User: The target is the biotin carboxyl carrier protein subunit of a bacterial acetyl-CoA carboxylase: MSKIVAVMAGNVYQILVKPGDQVEAGQNVVVLESMKMEIAITVGSGGTVKEVIVSEGDFVNEGDLLIELE
The starting binder is an antibody Fv: VH: EVQLVESGGGVVQPGGSLRLSCAASGFTFDYLSSHWVRQAPGKGLEWVSVIRGVVGKTYYADSVKGRFSISRDDSKNSLYLQMNSLRTEDTALYYCAKAEPHPTPYPGVSIVGLMVWGQGTTVTVSS VL: QSVLTQPPSASGTPGQRVTISCSGSSSNIGRYRVNWYQQLPGTAPKLLIYSNNYRPSGVPDRFSGSKSGTSASLAISGLQSEDEADYYCAAREDRTTLVFGGGTKLTVL

Predicted structure:
């Protein structure tokens, strides 16, 4: 079970995947708005999305869980 | 590489309708924002509409709100703009454009910018 | 008209440095990052500068961008004849809306 975490604090601007989606390494999965920038967060290794922990508009801190993979 | 090709432009009378299409090819599927931007003859660029995110949230410039509708067909890698109640001021070259990430020195972090543009399709609204 | 104000034209001779200004407000440039687009005659716009001062792959380093307060600037050093084009600044106005400058026609004399 792999976890995708926030690499910096910010607000969730876009969610790009849903439960059941197959993702590949390097695929964008979440966009954060941080320091007035739109920051795309990628998955390091592929897998199937189990759960999207966050919703658009949520504030997250560095290290907060965004997505769980199976 | 990602390539965008617009179609569906033409000549219509005021009050008419047109449906523009934008076919994408050569990209890894994601739901980063896709936009329509227009350019009236001899004028600058004007943002028209965006669709973004996996749920497909849509937003419009005030000048087209209520008349235009952006949509996306994931199975066809295509973006659409339904234009209703057209006015002469809607005459323009219509571009589709897609946001793409750009790398940073930080692993797993990219800055999103509007990177890929099509060649445009012409809409002329005249009597 | 355009929310971001650019001079309608600029000019220079080969080898010179030219700057193009982009004046906005606290709601756009004062809050959000600025992109610049180059539009060669008869072609689609091309991303030239993103996030104030970054260049995409393939854009020469003689193009540079900067931002201060509610204004941004594009600088072109070592001006070349192929730089003759229209240049647009762009920024977000809010979470959802983009705005463009009116464009600057650069002539290389």
């Amino acid at each position: 079970m792999s976890k995708i975490v926030a690499v910096m604090a910010g607000n969730v601007y876009q969610i790009l995947v849903k439960p059941g989606d197959q993702v590949e390494a390097g695929q964008n999965v979440v966009v954060l708005e941080s320091m007035k920038m739109e920051i795309a967060i990628t998955v390091g290794s592929g897998g199937t999305v189990k759960e999207v922990i966050v919703s658009e508009g949520d504030f997250v801190n560095e290290g907060d869980l965004l997505i769980e993979l199976e | 590489e990602v390539q965008l090709v617009e179609s569906g432009g033409g000549v219509v009378q005021p009050g008419g309708s047109l449906r523009l299409s934008c076919a994408a090819s050569g990209f890894t599927f994601d739901y980063l924002s896709s936009h329509w931007v227009r350019q009236a003859p001899g004028k600058g660029l004007e943002w028209v509409s965006v669709i973004r995110g996996v749920v497909g949230k849509t937003y419009y410039a005030d000048s087209v709100k209520g008349r235009f509708s952006i949509s996306r067909d994931d199975s066809k890698n295509s973006l659409y703009l339904q234009m209703n109640s057209l006015r002469t001021e809607d005459t323009a070259l219509y571009y589709c454009a897609k946001a793409e990430p750009h790398p940073t020195p930080y692993p797993g972090v990219s800055i999103v910018g509007l990177m890929v543009w099509g060649q445009g399709t012409t809409v002329t609204v005249s009597s | 008209q355009s929310v971001l104000t650019q001079p309608p034209s600029a000019s220079g001779t080969p080898g010179q440095r030219v700057t193009i200004s982009c004046s906005g407000s606290s709601s756009n440039i004062g809050r959000y990052r600025v992109n610049w687009y180059q539009q060669l005659p008869g072609t689609a716009p091309k991303l030239l500068i993103y996030s104030n001062n970054y260049r995409p792959s393939g854009v020469p380093d003689r193009f540079s961008g900067s931002k201060s307060g509610t204004s941004a600037s594009l600088a072109i050093s070592g001006l070349q004849s192929e730089d003759e084009a229209d240049y647009y600044c762009a920024a977000r106005e809010d979470r959802t809306t983009l705005v463009f400058g009116g464009g600057t026609k650069l002539t290389v004399l």
Where do they meet?

Reply: CDR-H1 and CDR-H2 lie against the target's Y13–K18 stretch and E56, CDR-H3 pairs with its strand around E38–A40, and the VL loops face Y13, E33 and K36–E38. All structures and outcomes here come from computation, not binding measurements. Numbering is sequential along each chain; binder residues carry VH or VL, and unmarked residues are the target's.

User: The first mutant is VH G53K/VH P101G/VL R92I. The VH G53 backbone hydrogen-bonds to Q14, VH P101 grazes N28 and A40, and VL R92 rests on Y13 and forms salt bridges with E33 and E38. What happens to binding?

Reply: It probably deteriorates, so the start remains the working design. No reliable complex emerges. Isoleucine cannot form those salt bridges, which may matter, but the three mutations cannot be judged separately.

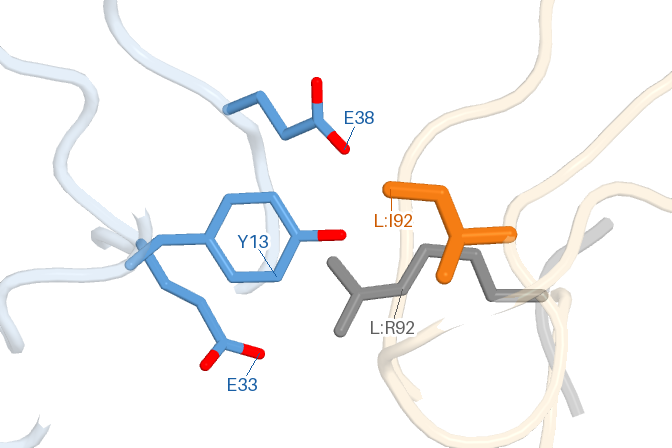
VL R92I near Y13, E33 and E38, with the old side chain gray, the new one orange and target residues blue. Dashes in these pictures mark polar contacts in a single prediction; the discussion ignores those that don't recur across predictions.

User: VH S110, in CDR-H3, makes a backbone-to-backbone hydrogen bond with A40. Is VH S110K stronger or weaker?

Reply: Weaker, by prediction, and its placement is uncertain. Lysine can make the same backbone bond, so that contact doesn't explain it; perhaps the long, charged side chain fits poorly beside the strand.

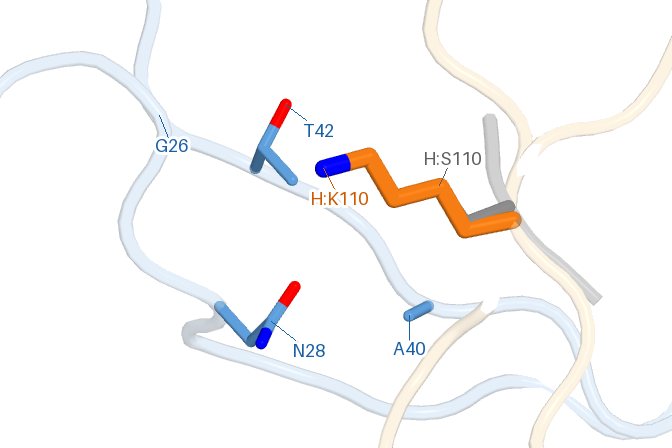
VH S110K with the target's G26, N28, A40 and T42.

User: VH V54, in CDR-H2, pairs its backbone with I15 and nestles against I15, L16, V17 and K18. Rate VH V54G: helps, hurts, or neutral?

Reply: It is predicted to hurt, leaving no trustworthy binding mode. Glycine gives up the nonpolar side chain and adds flexibility, likely loosening the loop's hold on this stretch.

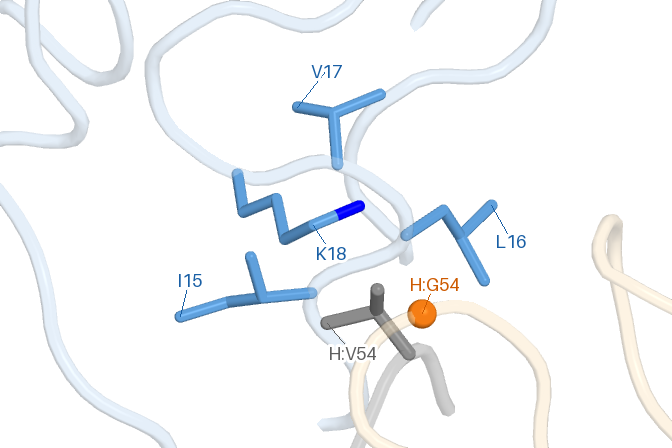
VH V54G with the target's I15, L16, V17 and K18.

User: Take VH P101T/VL R31L/VL Y32S. VH P101 grazes N28 and A40; in CDR-L1, VL R31 sits near the like-charged K36 and VL Y32 brushes E33. Would this be a step backward?

Reply: No, a large predicted step forward, and it becomes the working design. VH T101 hydrogen-bonds to N28, VL L31 just brushes K36, and VL S32 has no lasting contact. Elsewhere, VH V112 gains contact with V31, the VL G30 backbone bonds to K36, and VL R92 bonds to Y13. Relieved charge repulsion and the new hydrogen bonds plausibly contribute, though no single mutation can be credited.

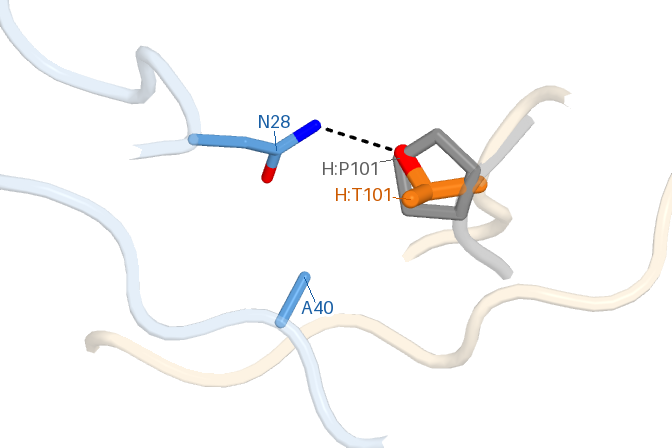
VH P101T with the target's N28 and A40.

User: VH L32 leans on L16, the VH G108 backbone hydrogen-bonds to T42, and VH I111 skims M37, E38 and I39. Does VH L32E/G108A/I111M do anything to binding?

Reply: Yes, it greatly weakens predicted binding, and the Fv finds no dependable position. A charge beside nonpolar L16 could be costly, as could a methyl group restricting the backbone at T42, but the cause is unresolved.

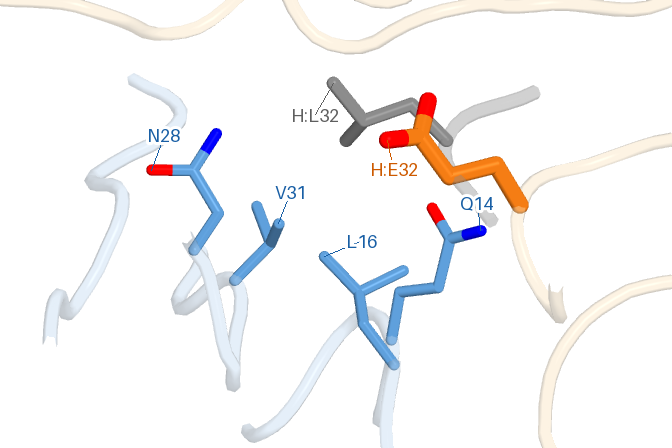
VH L32E with the target's Q14, L16, N28 and V31.

User: The VH G53 backbone bonds to Q14, VH I111 skims M37–I39, and VH V112 touches V31 and E38 while pairing with the E38 backbone. What happens with VH G53P/I111V/V112I?

Reply: Binding probably deteriorates sharply, with no credible complex. Proline lacks a backbone NH and constrains the loop, making it a suspect, although the two conservative swaps may also contribute.

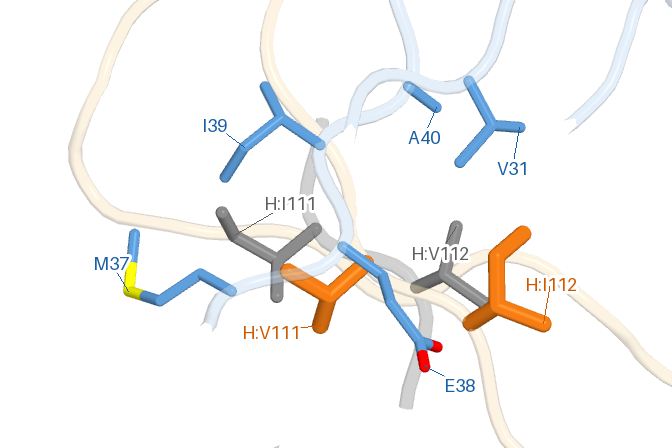
VH V112I and VH I111V with the target's V31, M37, E38, I39 and A40.

User: VL R92, in CDR-L3, hydrogen-bonds to Y13, lies against Y13 and E38, and forms salt bridges with E33 and E38. Is VL R92Y stronger or weaker?

Reply: Weaker in the prediction. The tyrosine holds no consistent contact, and VH R52 and VH G53 lose their hydrogen bonds to Y13 and Q14, respectively. The two glutamates apparently need a positive partner, whose loss seems to unsettle CDR-H2 too.

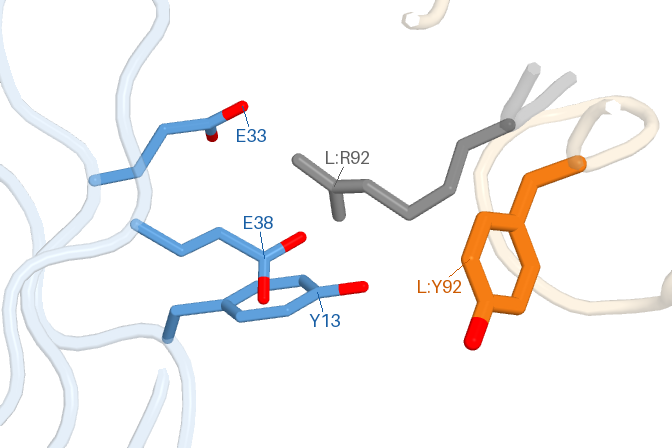
VL R92Y with the target's Y13, E33 and E38.

User: VH G53, in CDR-H2, reaches Q14 through a backbone hydrogen bond. How would you rate VH G53S?

Reply: It helps predicted binding and joins the working design. VH S53 hydrogen-bonds to E56 in place of the Q14 contact. A hydroxyl suits a carboxylate, and serine probably supplies one without crowding the loop.

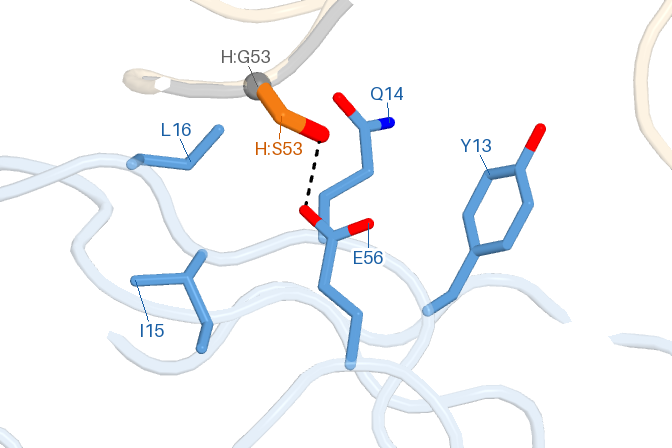
VH G53S with the target's Y13, Q14, I15, L16 and E56.

User: VL R33, in CDR-L1, lies against K36 and M37. Would VL R33G be a step backward?

Reply: No, more like standing still in the prediction, so the working design keeps arginine. Glycine only grazes K36. The lost packing may be worth little, or be offset by removing a positive charge near that lysine.

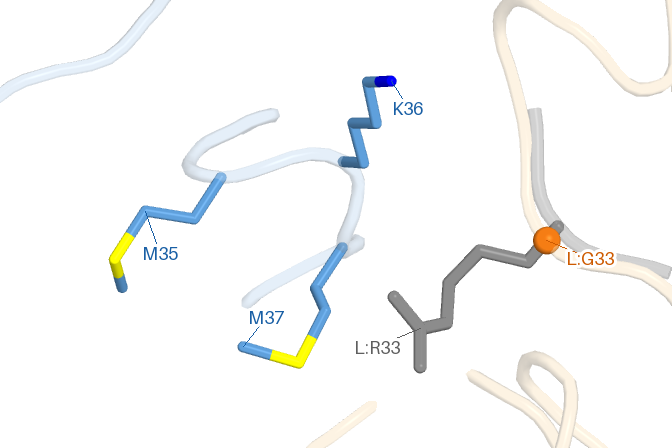
VL R33G with the target's M35, K36 and M37.

User: Does VL R33A, replacing that same arginine against K36 and M37, do anything to binding?

Reply: Not really; it is predicted to be neutral and is not adopted. Alanine likewise just brushes K36. Together, these two mutants suggest that the long side chain is dispensable.

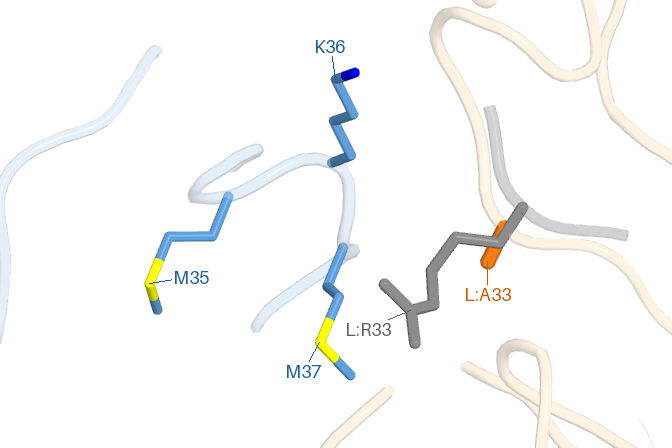
VL R33A with the target's M35, K36 and M37.

User: VH S53 hydrogen-bonds to E56. What happens to binding with VH S53Q?

Reply: It probably deteriorates severely, and no convincing arrangement emerges. Glutamine can also donate hydrogen bonds, so polarity seems insufficient; the side chain is likely too long for the space.

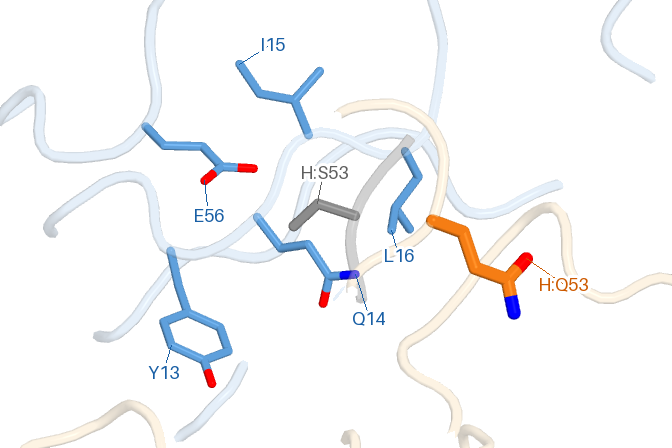
VH S53Q with the target's Y13, Q14, I15, L16 and E56.

User: VH Y31, in CDR-H1, rests on L16, VH S53 bonds to E56, and the VL G30 backbone bonds to K36. Is VH Y31W/VH S53N/VL G30Q stronger or weaker?

Reply: Much weaker, as modelled. VH W31 still rests on L16, but VH N53 and VL Q30 keep no stable contacts. VH K57 also stops packing against E56, and VL R92 loses its salt bridge with E33. Enlarging two small residues may displace the loops, though the tryptophan cannot be excluded as a cause.

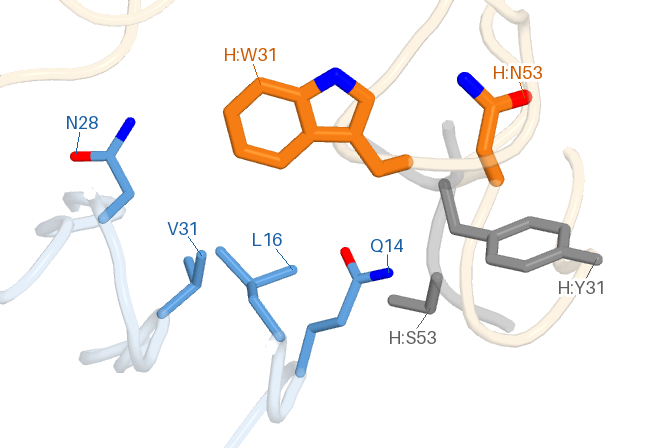
VH Y31W and VH S53N with the target's Q14, L16, N28 and V31, the old binder overlaid on the new pose.

User: VH R52 bonds to the Y13 backbone, lies against Y13 and Q14, and forms a salt bridge with E56. VH S53 bonds to E56, and VL R92 engages Y13, E33 and E38. Does VH R52F/VH S53P/VL R92L help, hurt, or neither?

Reply: It is expected to hurt badly, and the complex cannot be placed reliably. Three polar side chains facing glutamates turn nonpolar, probably leaving those charges poorly compensated. Their individual shares are unknown.

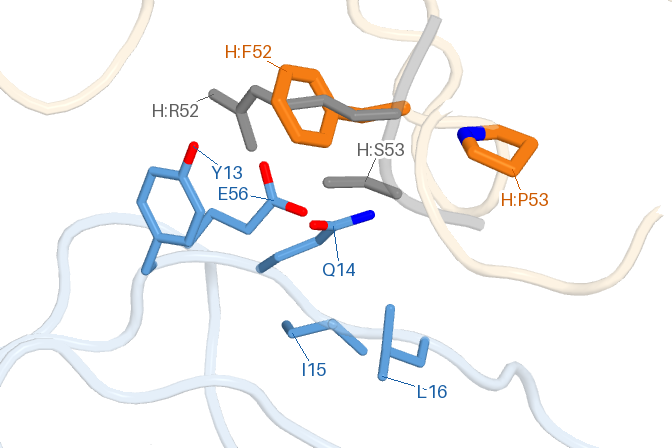
VH R52F and VH S53P with the target's Y13, Q14, I15, L16 and E56.

User: VH V54 covers I15–K18 and pairs with the I15 backbone, VH V112 touches V31 and pairs with E38, and VL R33 meets K36 and M37. Would VH V54I/VH V112R/VL R33L be a step backward?

Reply: Yes, predicted binding worsens. VH I54 keeps the backbone bond but no longer packs against I15, VL L33 spreads across M35–E38, and VH R112 makes no persistent contact. VH I111 now pairs with E38 and VH V109 with A40, while VH V109 leaves V7 and VH G108 releases T42. CDR-H3 appears to slip along the strand, perhaps because arginine suits V31 poorly, though that mutation isn't isolated.

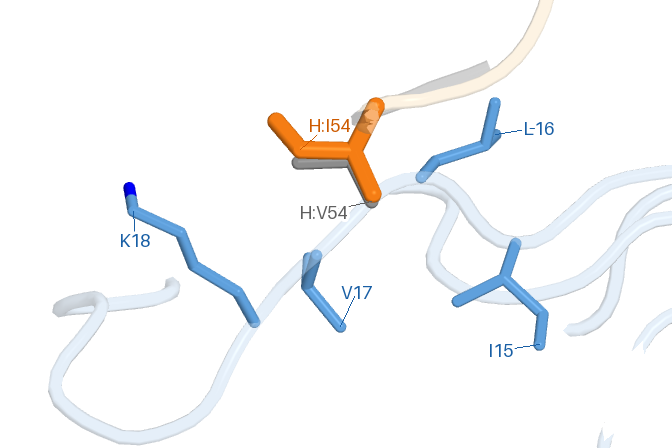
VH V54I with the target's I15, L16, V17 and K18.

User: VH S53 bonds to E56, VH V112 holds V31 and E38, and VL R33 meets K36 and M37. Does VH S53N/VH V112I/VL R33G do anything to binding?

Reply: Yes, it weakens it greatly in the prediction. Yet VH N53 bonds to both E56 and the I15 backbone, and VH I112 keeps valine's contacts and adds A40. VL G33 grazes K36, VL S51 and VL Y54 reach M37, and VH V109 reaches I39. Hydrogen bonds from VH S110 to N28 and VL R95 to Y13 disappear. These contacts don't explain so large a drop; since VL R33G alone is neutral, suspicion falls on the VH mutations.

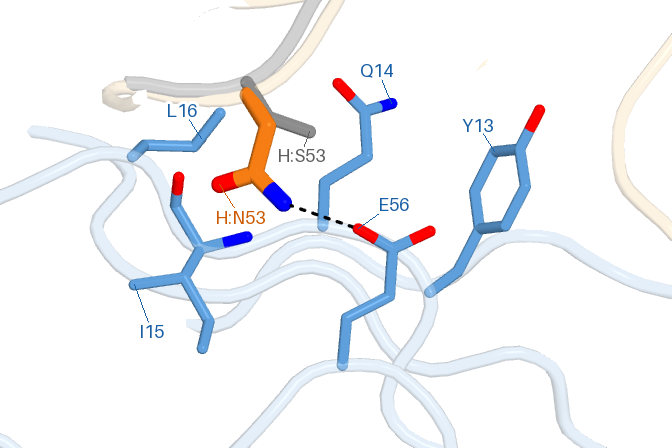
VH S53N with the target's Y13, Q14, I15, L16 and E56.

User: What happens to binding when VH S53F replaces the serine bonded to E56?

Reply: It probably deteriorates drastically, with no well-defined complex. The ring cannot replace the hydroxyl's hydrogen bond and is likely too bulky. Every mutant with something larger than serine here fares poorly, although only glutamine and phenylalanine are tested alone.

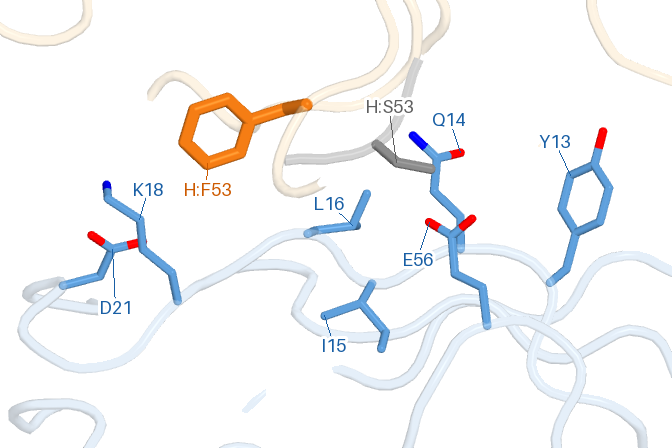
VH S53F with the target's Y13, Q14, I15, L16, K18, D21 and E56.

User: Which design is best overall?

Reply: The one carrying VH G53S/VH P101T/VL R31L/VL Y32S: VH: EVQLVESGGGVVQPGGSLRLSCAASGFTFDYLSSHWVRQAPGKGLEWVSVIRSVVGKTYYADSVKGRFSISRDDSKNSLYLQMNSLRTEDTALYYCAKAETHPTPYPGVSIVGLMVWGQGTTVTVSS VL: QSVLTQPPSASGTPGQRVTISCSGSSSNIGLSRVNWYQQLPGTAPKLLIYSNNYRPSGVPDRFSGSKSGTSASLAISGLQSEDEADYYCAAREDRTTLVFGGGTKLTVL
Its predicted binding is far better than the start's, and its modelled interface is moderately confident.

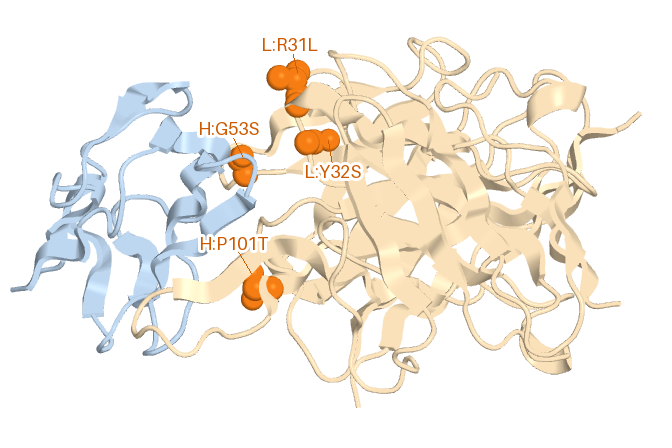
The whole final complex, with the target pale blue, the binder pale orange and side chains differing from the start as orange spheres.

User: What does this target want from a binder?

Reply: The predictions favor backbone pairing at two places: VH V54 with I15, and VH G108, VH S110 and VH V112 with T42, A40 and E38. They favor valine at VH 54, a small residue at VH 110 and, less certainly, valine at VH 112 and nonpolar residues at VH 31 and VH 32 against L16.

The target's glutamates appear to want positive or hydrogen-bonding partners: VL R92 for E33 and E38, VL R95 for E33, and VH R52, VH K57 and a compact serine at VH 53 for E56. VH T101, VL L31 and VL S32 are favored as a set, which removes a positive charge near K36, while VL 33 tolerates small residues.

The predictions argue against bulk at VH 53, glycine at VH 54, lysine at VH 110 and losing the charge at VL 92.